Client: The target is an acylphosphatase from Psychromonas.

Target sequence: MEEQDIQYVYKAIVKGKVQGVGFRYFTSKQAKRFNVLGHAKNLQDGSVEVLMLAKKASLLSLIQWLENGPETAIVESFEGEFIDVTEIGDEKPSGFSCL

Starting nanobody, numbered sequentially: QVQLQESGGGLVQAGGSLRLSCVASGRTLSTLLNVWFRQAPGKERKFVAAIEKDDTHYAESVKGRFTISRDNAKNTVHLQMNSLKPEDTAVYYCHSFDLRTGKGYWGKGTQVTVSS

Structure prediction before any mutation:
């Protein structure tokens, strides 16, 4: 088993001016480019939940982009954690969704 | 050097329609992510609609009323705005973004005013 083939799951909460500014949409487009599965979901408190499933290198590339997001957004905090792939249950994402 | 120019704004009564255009020079729009944003007076710039290839996305507040499209022959992106409401009053900005390089381009904006 090669280390670069191992899939990781990262779940982050992004706070700031991140709803209504294209953040989920731009994130979905970058996720597709980096081969990252998951979703960007608007939460009721104005933050965005980002769930990411990918090989390590792809995941880190998307995380690096998310630190600032698109120029129309203001990312005030980006806090996430790696979670076990088994914690996402049987319905693994097949793409990257805006929710 | 890429330049974007919006047109088609104006004054319209509620319930009316407008069609915005964004023409580009210096680069082909079909290779870019093309987005409309709008900014109401005293408010932040907000996402309206986007097109990349044949994939479109809309803000909830405009779904069913606005349609984004691209005319590759004229290197132009359009926003057809129907059933306009006073809350649609804003300066509308054309934005193009290269996902590969991270470079973005903005137009100067076109004013849309919807009277009740």
């Amino acid at each position: 088993m090669e280390e670069q083939d191992i899939q990781y799951v990262y779940k982050a909460i992004v706070k700031g001016k991140v709803q209504g500014v294209g953040f989920r949409y731009f994130t979905s487009k970058q996720a597709k480019r980096f081969n990252v599965l998951g979703h960007a979901k608007n939460l009721q408190d104005g933050s965005v939940e980002v769930l990411m499933l990918a090989k390590k290198a792809s995941l880190l590339s998307l995380i690096q982009w998310l630190e600032n997001g698109p120029e129309t957004a203001i990312v005030e905090s980006f806090e996430g954690e790696f979670i076990d792939v088994t914690e996402i249950g049987d319905e693994k994402p097949s793409g990257f969704s805006c929710l | 050097q890429v330049q974007l120019q919006e047109s088609g704004g104006g004054l319209v009564q509620a319930g009316g329609s407008l069609r915005l255009s964004c023409v580009a020079s210096g680069r082909t729009l079909s290779t870019l992510l093309n987005v409309w944003f709008r900014q109401a007076p005293g408010k932040e710039r907000k996402f309206v609609a986007a097109i990349e290839k044949d994939d479109t996305h809309y803000a909830e507040s405009v779904k069913g009323r606005f349609t984004i499209s691209r005319d590759n022959a004229k290197n132009t992106v359009h926003l057809q705005m129907n059933s306009l409401k006073p809350e649609d009053t804003a300066v509308y900005y054309c934005h193009s973004f290269d996902l590969r390089t991270g470079k973005g381009y903005w137009g100067k904006g076109t004013q849309v005013t919807v009277s009740s």

Consultant: All structures and outcomes here are computed predictions, and real binding may differ.

Client: How would L99→G in the binder's CDR3 change the interaction?

Consultant: It is predicted to weaken it greatly. L99 rests against target K29 and Q30, and its backbone hydrogen-bonds to R33. The mutant has no reliable pose, perhaps because glycine removes that packing and loosens the loop.

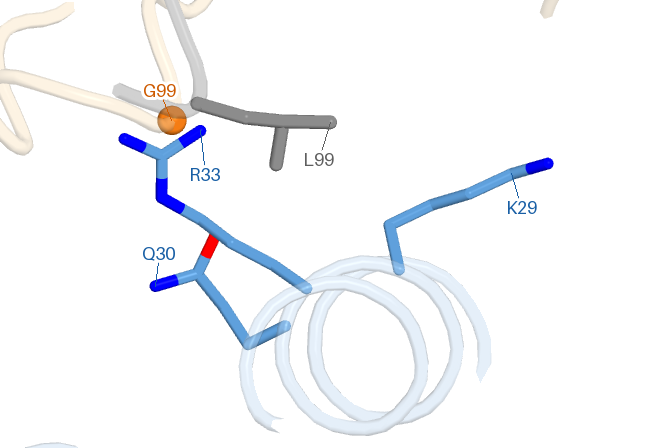
L99→G near target K29, Q30 and R33, with the old side chain gray, the new orange and the target blue. These views use one predicted model apiece and draw its polar contacts as dashes; the text goes by what most predictions agree on, which may be fewer bonds.

Client: Is binding lower or higher after L33→E in CDR1?

Consultant: Essentially the same, as modelled. L33 lies against target Y25, F26 and K29. Glutamate hydrogen-bonds to Y25 and still touches the others, but binder V35, E52 and L99 lose contacts, possibly cancelling any benefit.

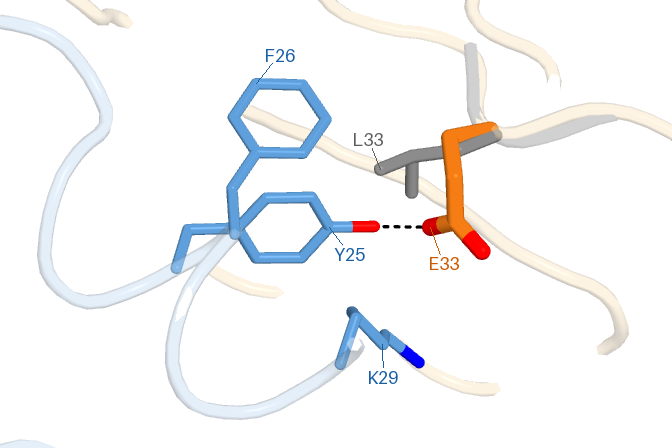
L33→E beside target Y25, F26 and K29.

Client: Is the CDR1 mutant T28→P/L33→M a stronger binder than the starting design?

Consultant: Yes, predicted stronger, and it becomes the current lead. Methionine keeps leucine's contacts, while position 28 has no lasting target contact either way. Binder D55 gains a hydrogen bond to target Y25 and packing against K29, and L99 gains a backbone bond to Q30. Neither mutation can be credited alone.

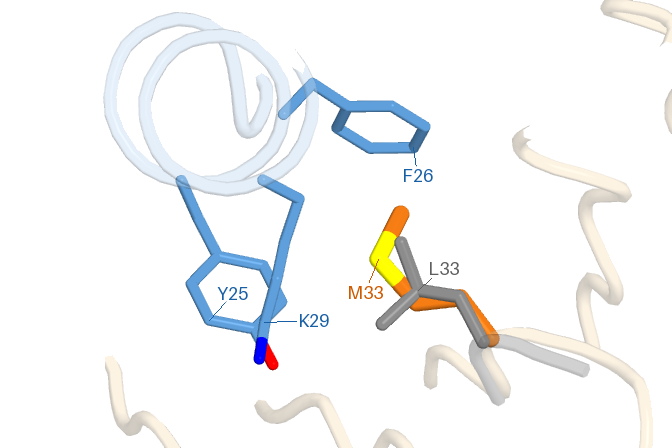
L33→M beside target Y25, F26 and K29.

Client: Does D55→I/H95→N enhance binding?

Consultant: No, predicted binding drops sharply, with no dependable pose. In CDR2, D55 forms a salt bridge with target K29 and a hydrogen bond with Y25, which an isoleucine side chain cannot supply. H95 in CDR3 only grazes target F26 and E71, but either mutation could be responsible.

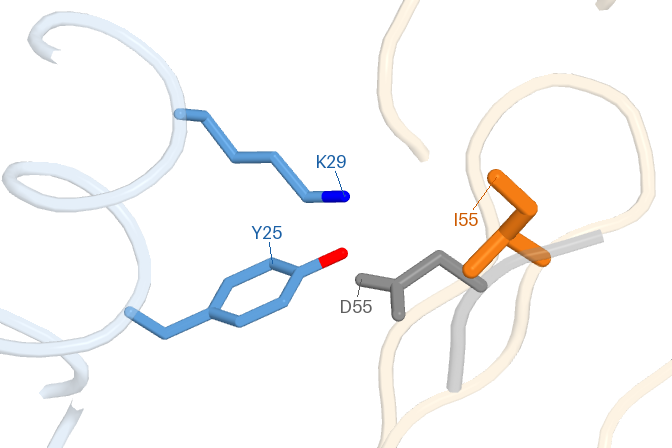
D55→I near target Y25 and K29.

Client: Does D55→S/R100→F favour binding or disfavour it?

Consultant: It strongly disfavours it in the prediction. Serine hydrogen-bonds to target K29 but gives up the salt bridge and the Y25 bond. In CDR3, phenylalanine leans on target R33, which R100 hardly reaches. Losing the negative charge is a plausible cause, though the pairing leaves that open.

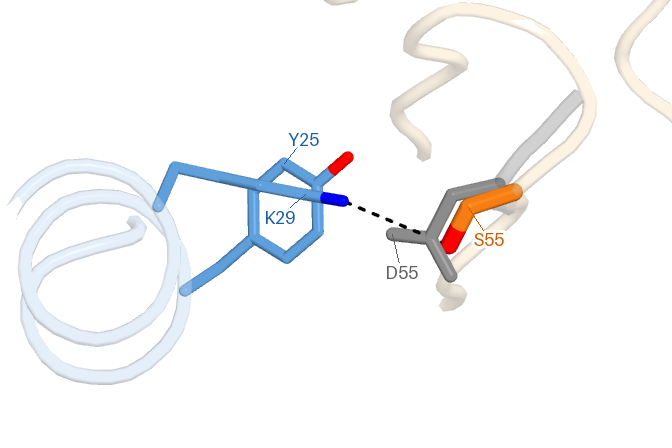
D55→S beside target Y25 and K29.

Client: Gain, loss or no change from V35→Y/L99→Q?

Consultant: A large predicted loss, without a trustworthy pose. V35 in CDR1 just brushes target F26, and tyrosine may crowd that spot. Glutamine puts a polar tip where L99 packs against target K29. Their effects cannot be separated.

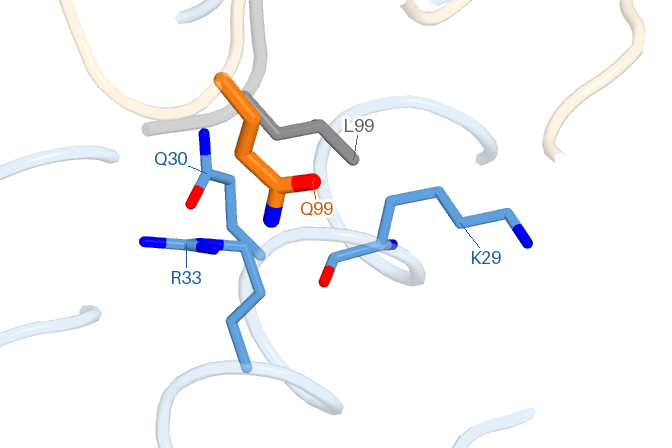
L99→Q, laid onto the earlier design's pose, near target K29, Q30 and R33.

Client: How would D98→E in CDR3 change the interaction?

Consultant: It is expected to weaken it greatly. Neither residue touches the target consistently. Binder F37 gains contact with target F26 and D55 stops packing against K29, which hardly explains so large a drop. Aspartate may help shape the loop.

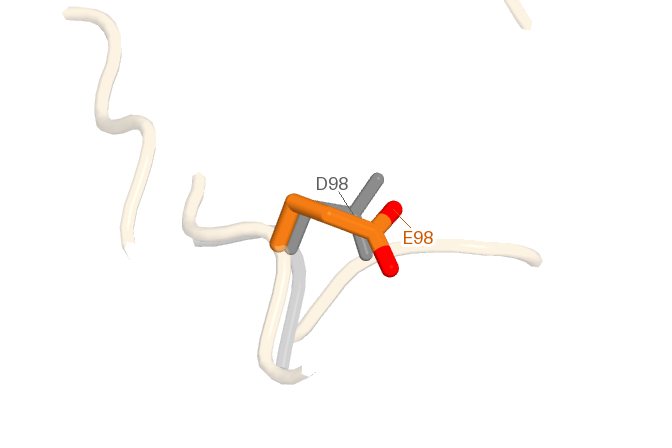
D98→E, with no target residue close enough to draw.

Client: Is binding lower or higher after G104→R in CDR3?

Consultant: Much lower, as modelled. Glycine scarcely reaches target E71, whereas arginine packs against it and forms a salt bridge. These attractive contacts do not explain the result.

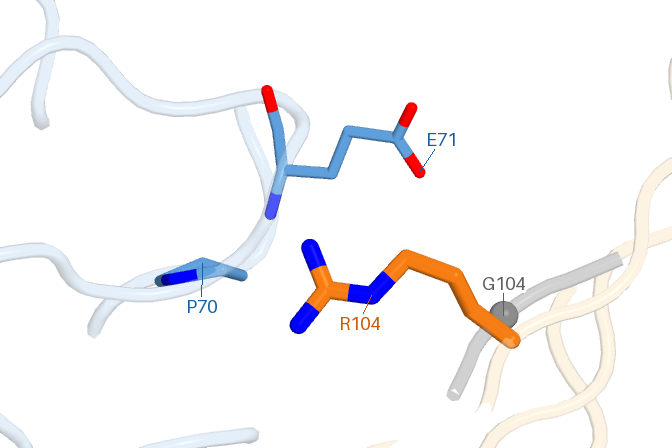
G104→R beside target P70 and E71.

Client: Is the CDR3 mutant F97→N a stronger binder than the current lead?

Consultant: Yes, predicted stronger, so it takes over. Asparagine still touches target F26, and binder L99 now reaches that ring too. D55 gains a backbone hydrogen bond with target Y25, and H95 packs against E71 as W106 stops doing so. The smaller residue may let its neighbours settle better.

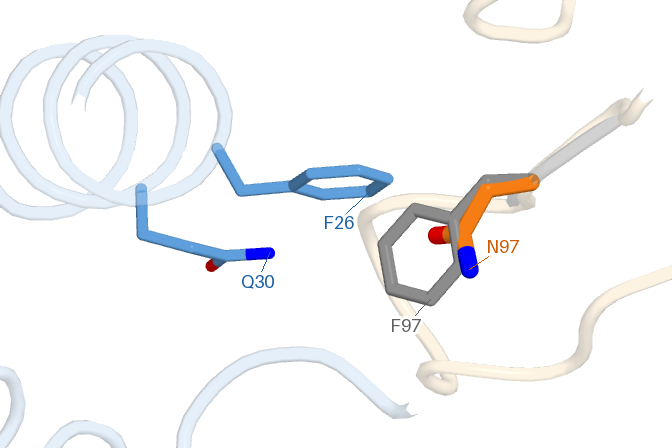
F97→N beside target F26 and Q30.

Client: Does G104→Y enhance binding?

Consultant: No, predicted binding is about unaltered, and glycine stays. Tyrosine lies against target E71 with no evident benefit, so a large side chain can apparently fit here.

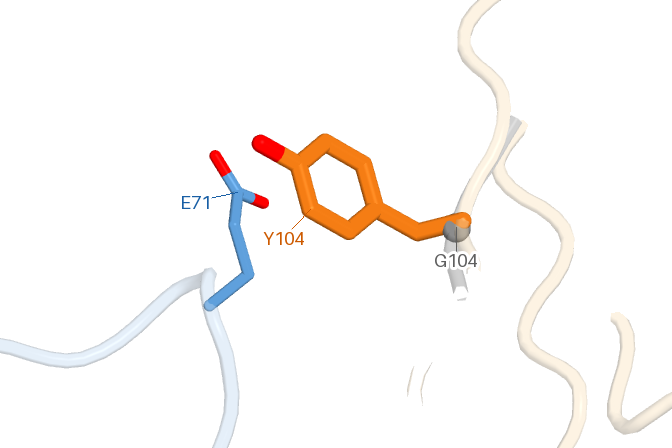
G104→Y beside target E71.

Client: Does M33→V favour binding or disfavour it?

Consultant: The prediction favours it, making this mutant the current lead. Valine keeps methionine's contacts with target Y25 and F26. Binder V35 now packs against F26, L99 reaches R33 and E52 gains a backbone bond with Y25, although D55 loses a bond to Y25 and H57 leaves C98. A compact side chain may let the surfaces fit more closely.

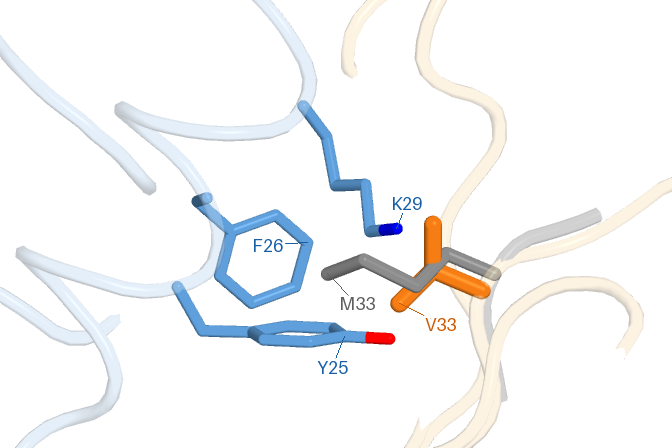
M33→V beside target Y25, F26 and K29.

Client: Gain, loss or no change from G104→D?

Consultant: A predicted loss. Aspartate puts a negative charge against target E71, where repulsion may contribute. Binder E52 and D55 also lose their backbone bonds with target Y25, though F47 gains contact with Y25 and H57 with C98.

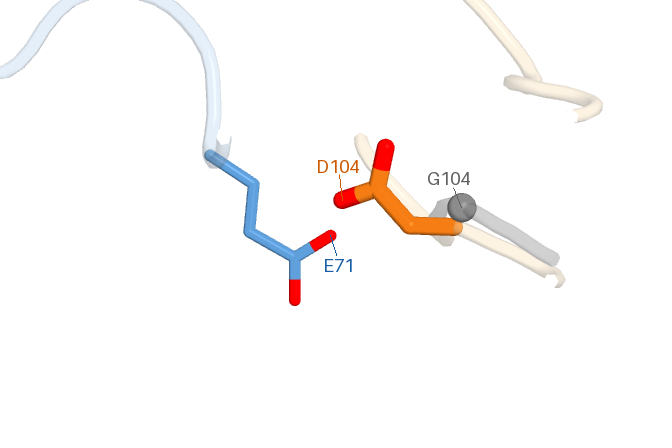
G104→D beside target E71.

Client: How would I51→E/L99→P change the interaction?

Consultant: It is predicted to weaken it severely. Position 51 in CDR2 only skims target Y25 with either residue. Proline retains the backbone bond to target Q30 but loses leucine's packing against F26, K29 and R33. That seems the likelier cause, though the glutamate may also matter.

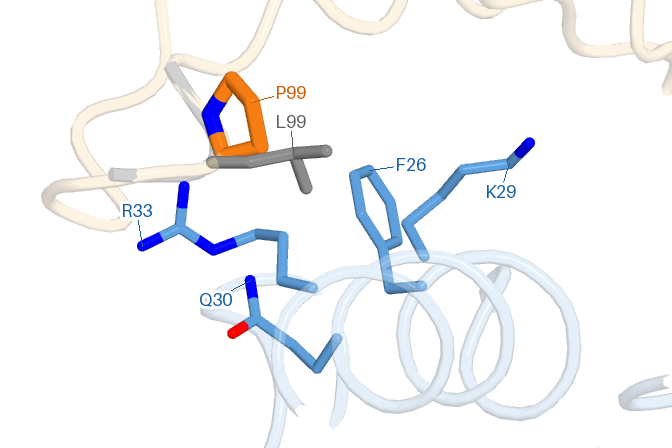
L99→P near target F26, K29, Q30 and R33.

Client: Is binding lower or higher after L99→Y?

Consultant: Far lower, in the model. Tyrosine keeps the contacts with target K29, Q30 and R33 but loses F26. Binder R100 gains contact with R33, while D55 stops packing against K29. Leucine's branched shape may suit this patch better than a flat ring.

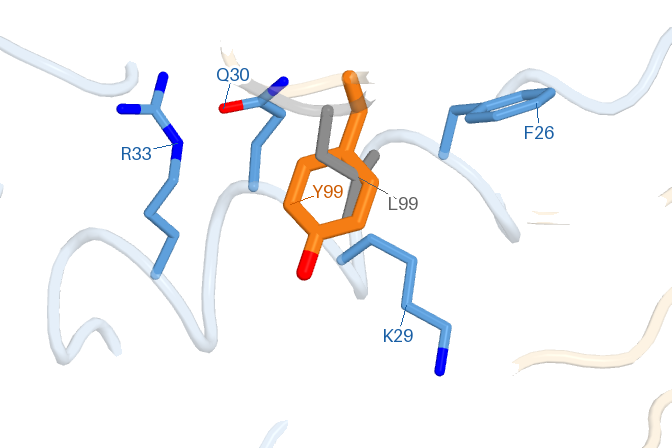
L99→Y beside target F26, K29, Q30 and R33.

Client: Is the V35→I mutant a stronger binder than the current lead?

Consultant: No, predicted weaker. Both residues touch target F26, so the contacts give no clear reason. There may be little room for an extra carbon.

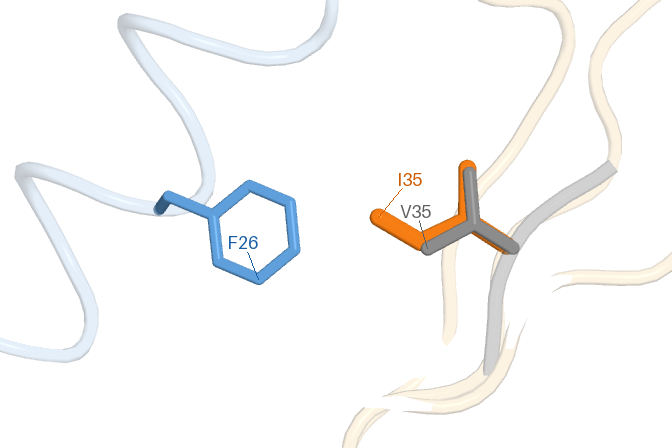
V35→I beside target F26.

Client: Does R100→K enhance binding?

Consultant: No, it is expected to stay about the same, and arginine remains. Both side chains are positive and only graze target R33, so little changes.

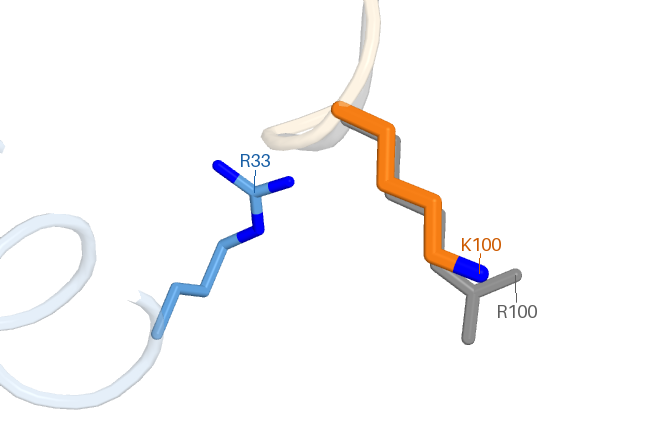
R100→K near target R33.

Client: Does R100→N/G104→D favour binding or disfavour it?

Consultant: It disfavours it in the prediction, as G104→D does alone. Asparagine adds a hydrogen bond to target R33, but aspartate again faces the like charge of E71, and binder E52 and D55 again lose their backbone bonds with Y25. The new bond brings no apparent rescue.

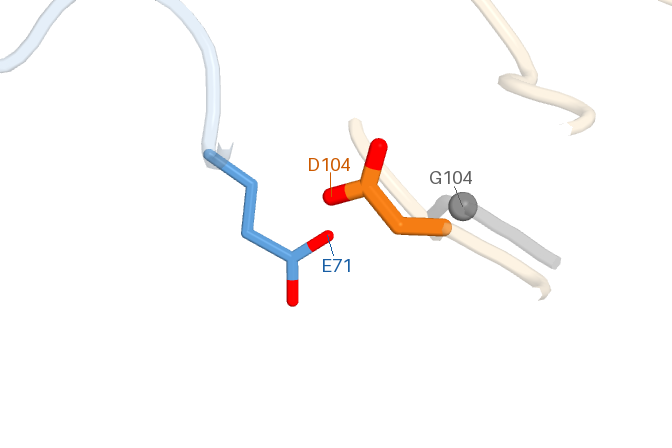
G104→D, from the paired mutant, beside target E71.

Client: Gain, loss or no change from I51→V/N97→L?

Consultant: A large modelled loss. Position 51 still only skims target Y25. Leucine touches target F26 as asparagine does, but binder V33 loses that ring, and E52 and D55 lose their backbone bonds with Y25. This fits a preference for a small polar residue at 97, though I51→V may contribute.

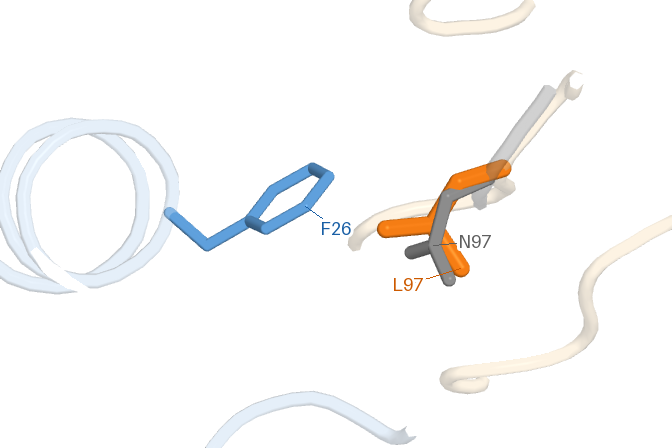
N97→L beside target F26.

Client: How would G104→Q change the interaction?

Consultant: It is predicted to weaken it greatly. Glutamine packs against target E71, while binder E52 and D55 lose their backbone bonds with Y25. Since glutamine is neutral and tyrosine is tolerated, neither charge nor size alone explains this position.

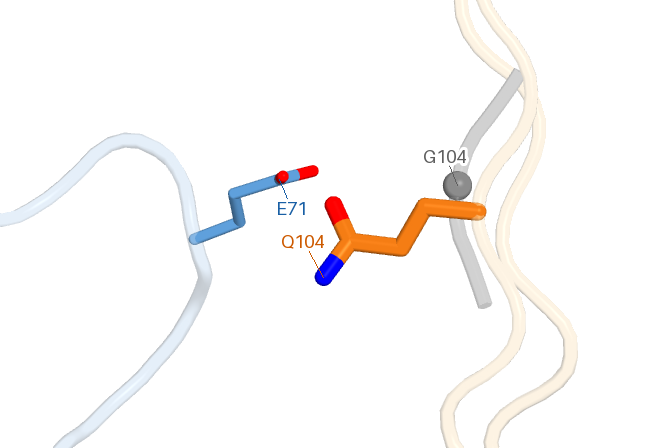
G104→Q beside target E71.

Client: Which design is best overall?

Consultant: The one carrying T28→P/L33→V/F97→N. It is predicted to bind far better than the start, with a confidently modelled interface.

Final sequence: QVQLQESGGGLVQAGGSLRLSCVASGRPLSTLVNVWFRQAPGKERKFVAAIEKDDTHYAESVKGRFTISRDNAKNTVHLQMNSLKPEDTAVYYCHSNDLRTGKGYWGKGTQVTVSS

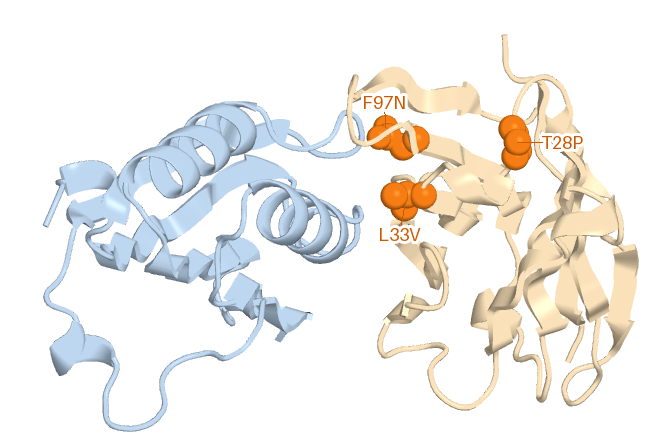
The final complex, target pale blue and binder pale orange, with side chains that differ from the start as orange spheres.

Client: What does this target want from a binder?

Consultant: The predictions favour a close fit around the target helix bearing Y25, F26 and K29. Compact valines at binder 33 and 35 and asparagine at 97 meet F26, while V33, A50 and H57 cover Y25. Leucine at 99 spans F26, K29 and R33. Acidic E52 and D55 pair with K29, and D55 also with K32.

The binder's framework, unchanged throughout, holds the rest. Aromatic F37 and F47 cover the target's G20 to G22 loop, F37 and W106 touch T72, W106 hydrogen-bonds to E71, and E44 pairs with K17.

The predictions argue against replacing binder L99, lengthening D98, enlarging V35, or putting arginine, aspartate or glutamine in place of G104. Keeping D55 acidic and N97 small and polar also looks prudent, though substitutions for those residues come only in paired mutants. An added salt bridge or hydrogen bond does not by itself bring a predicted gain.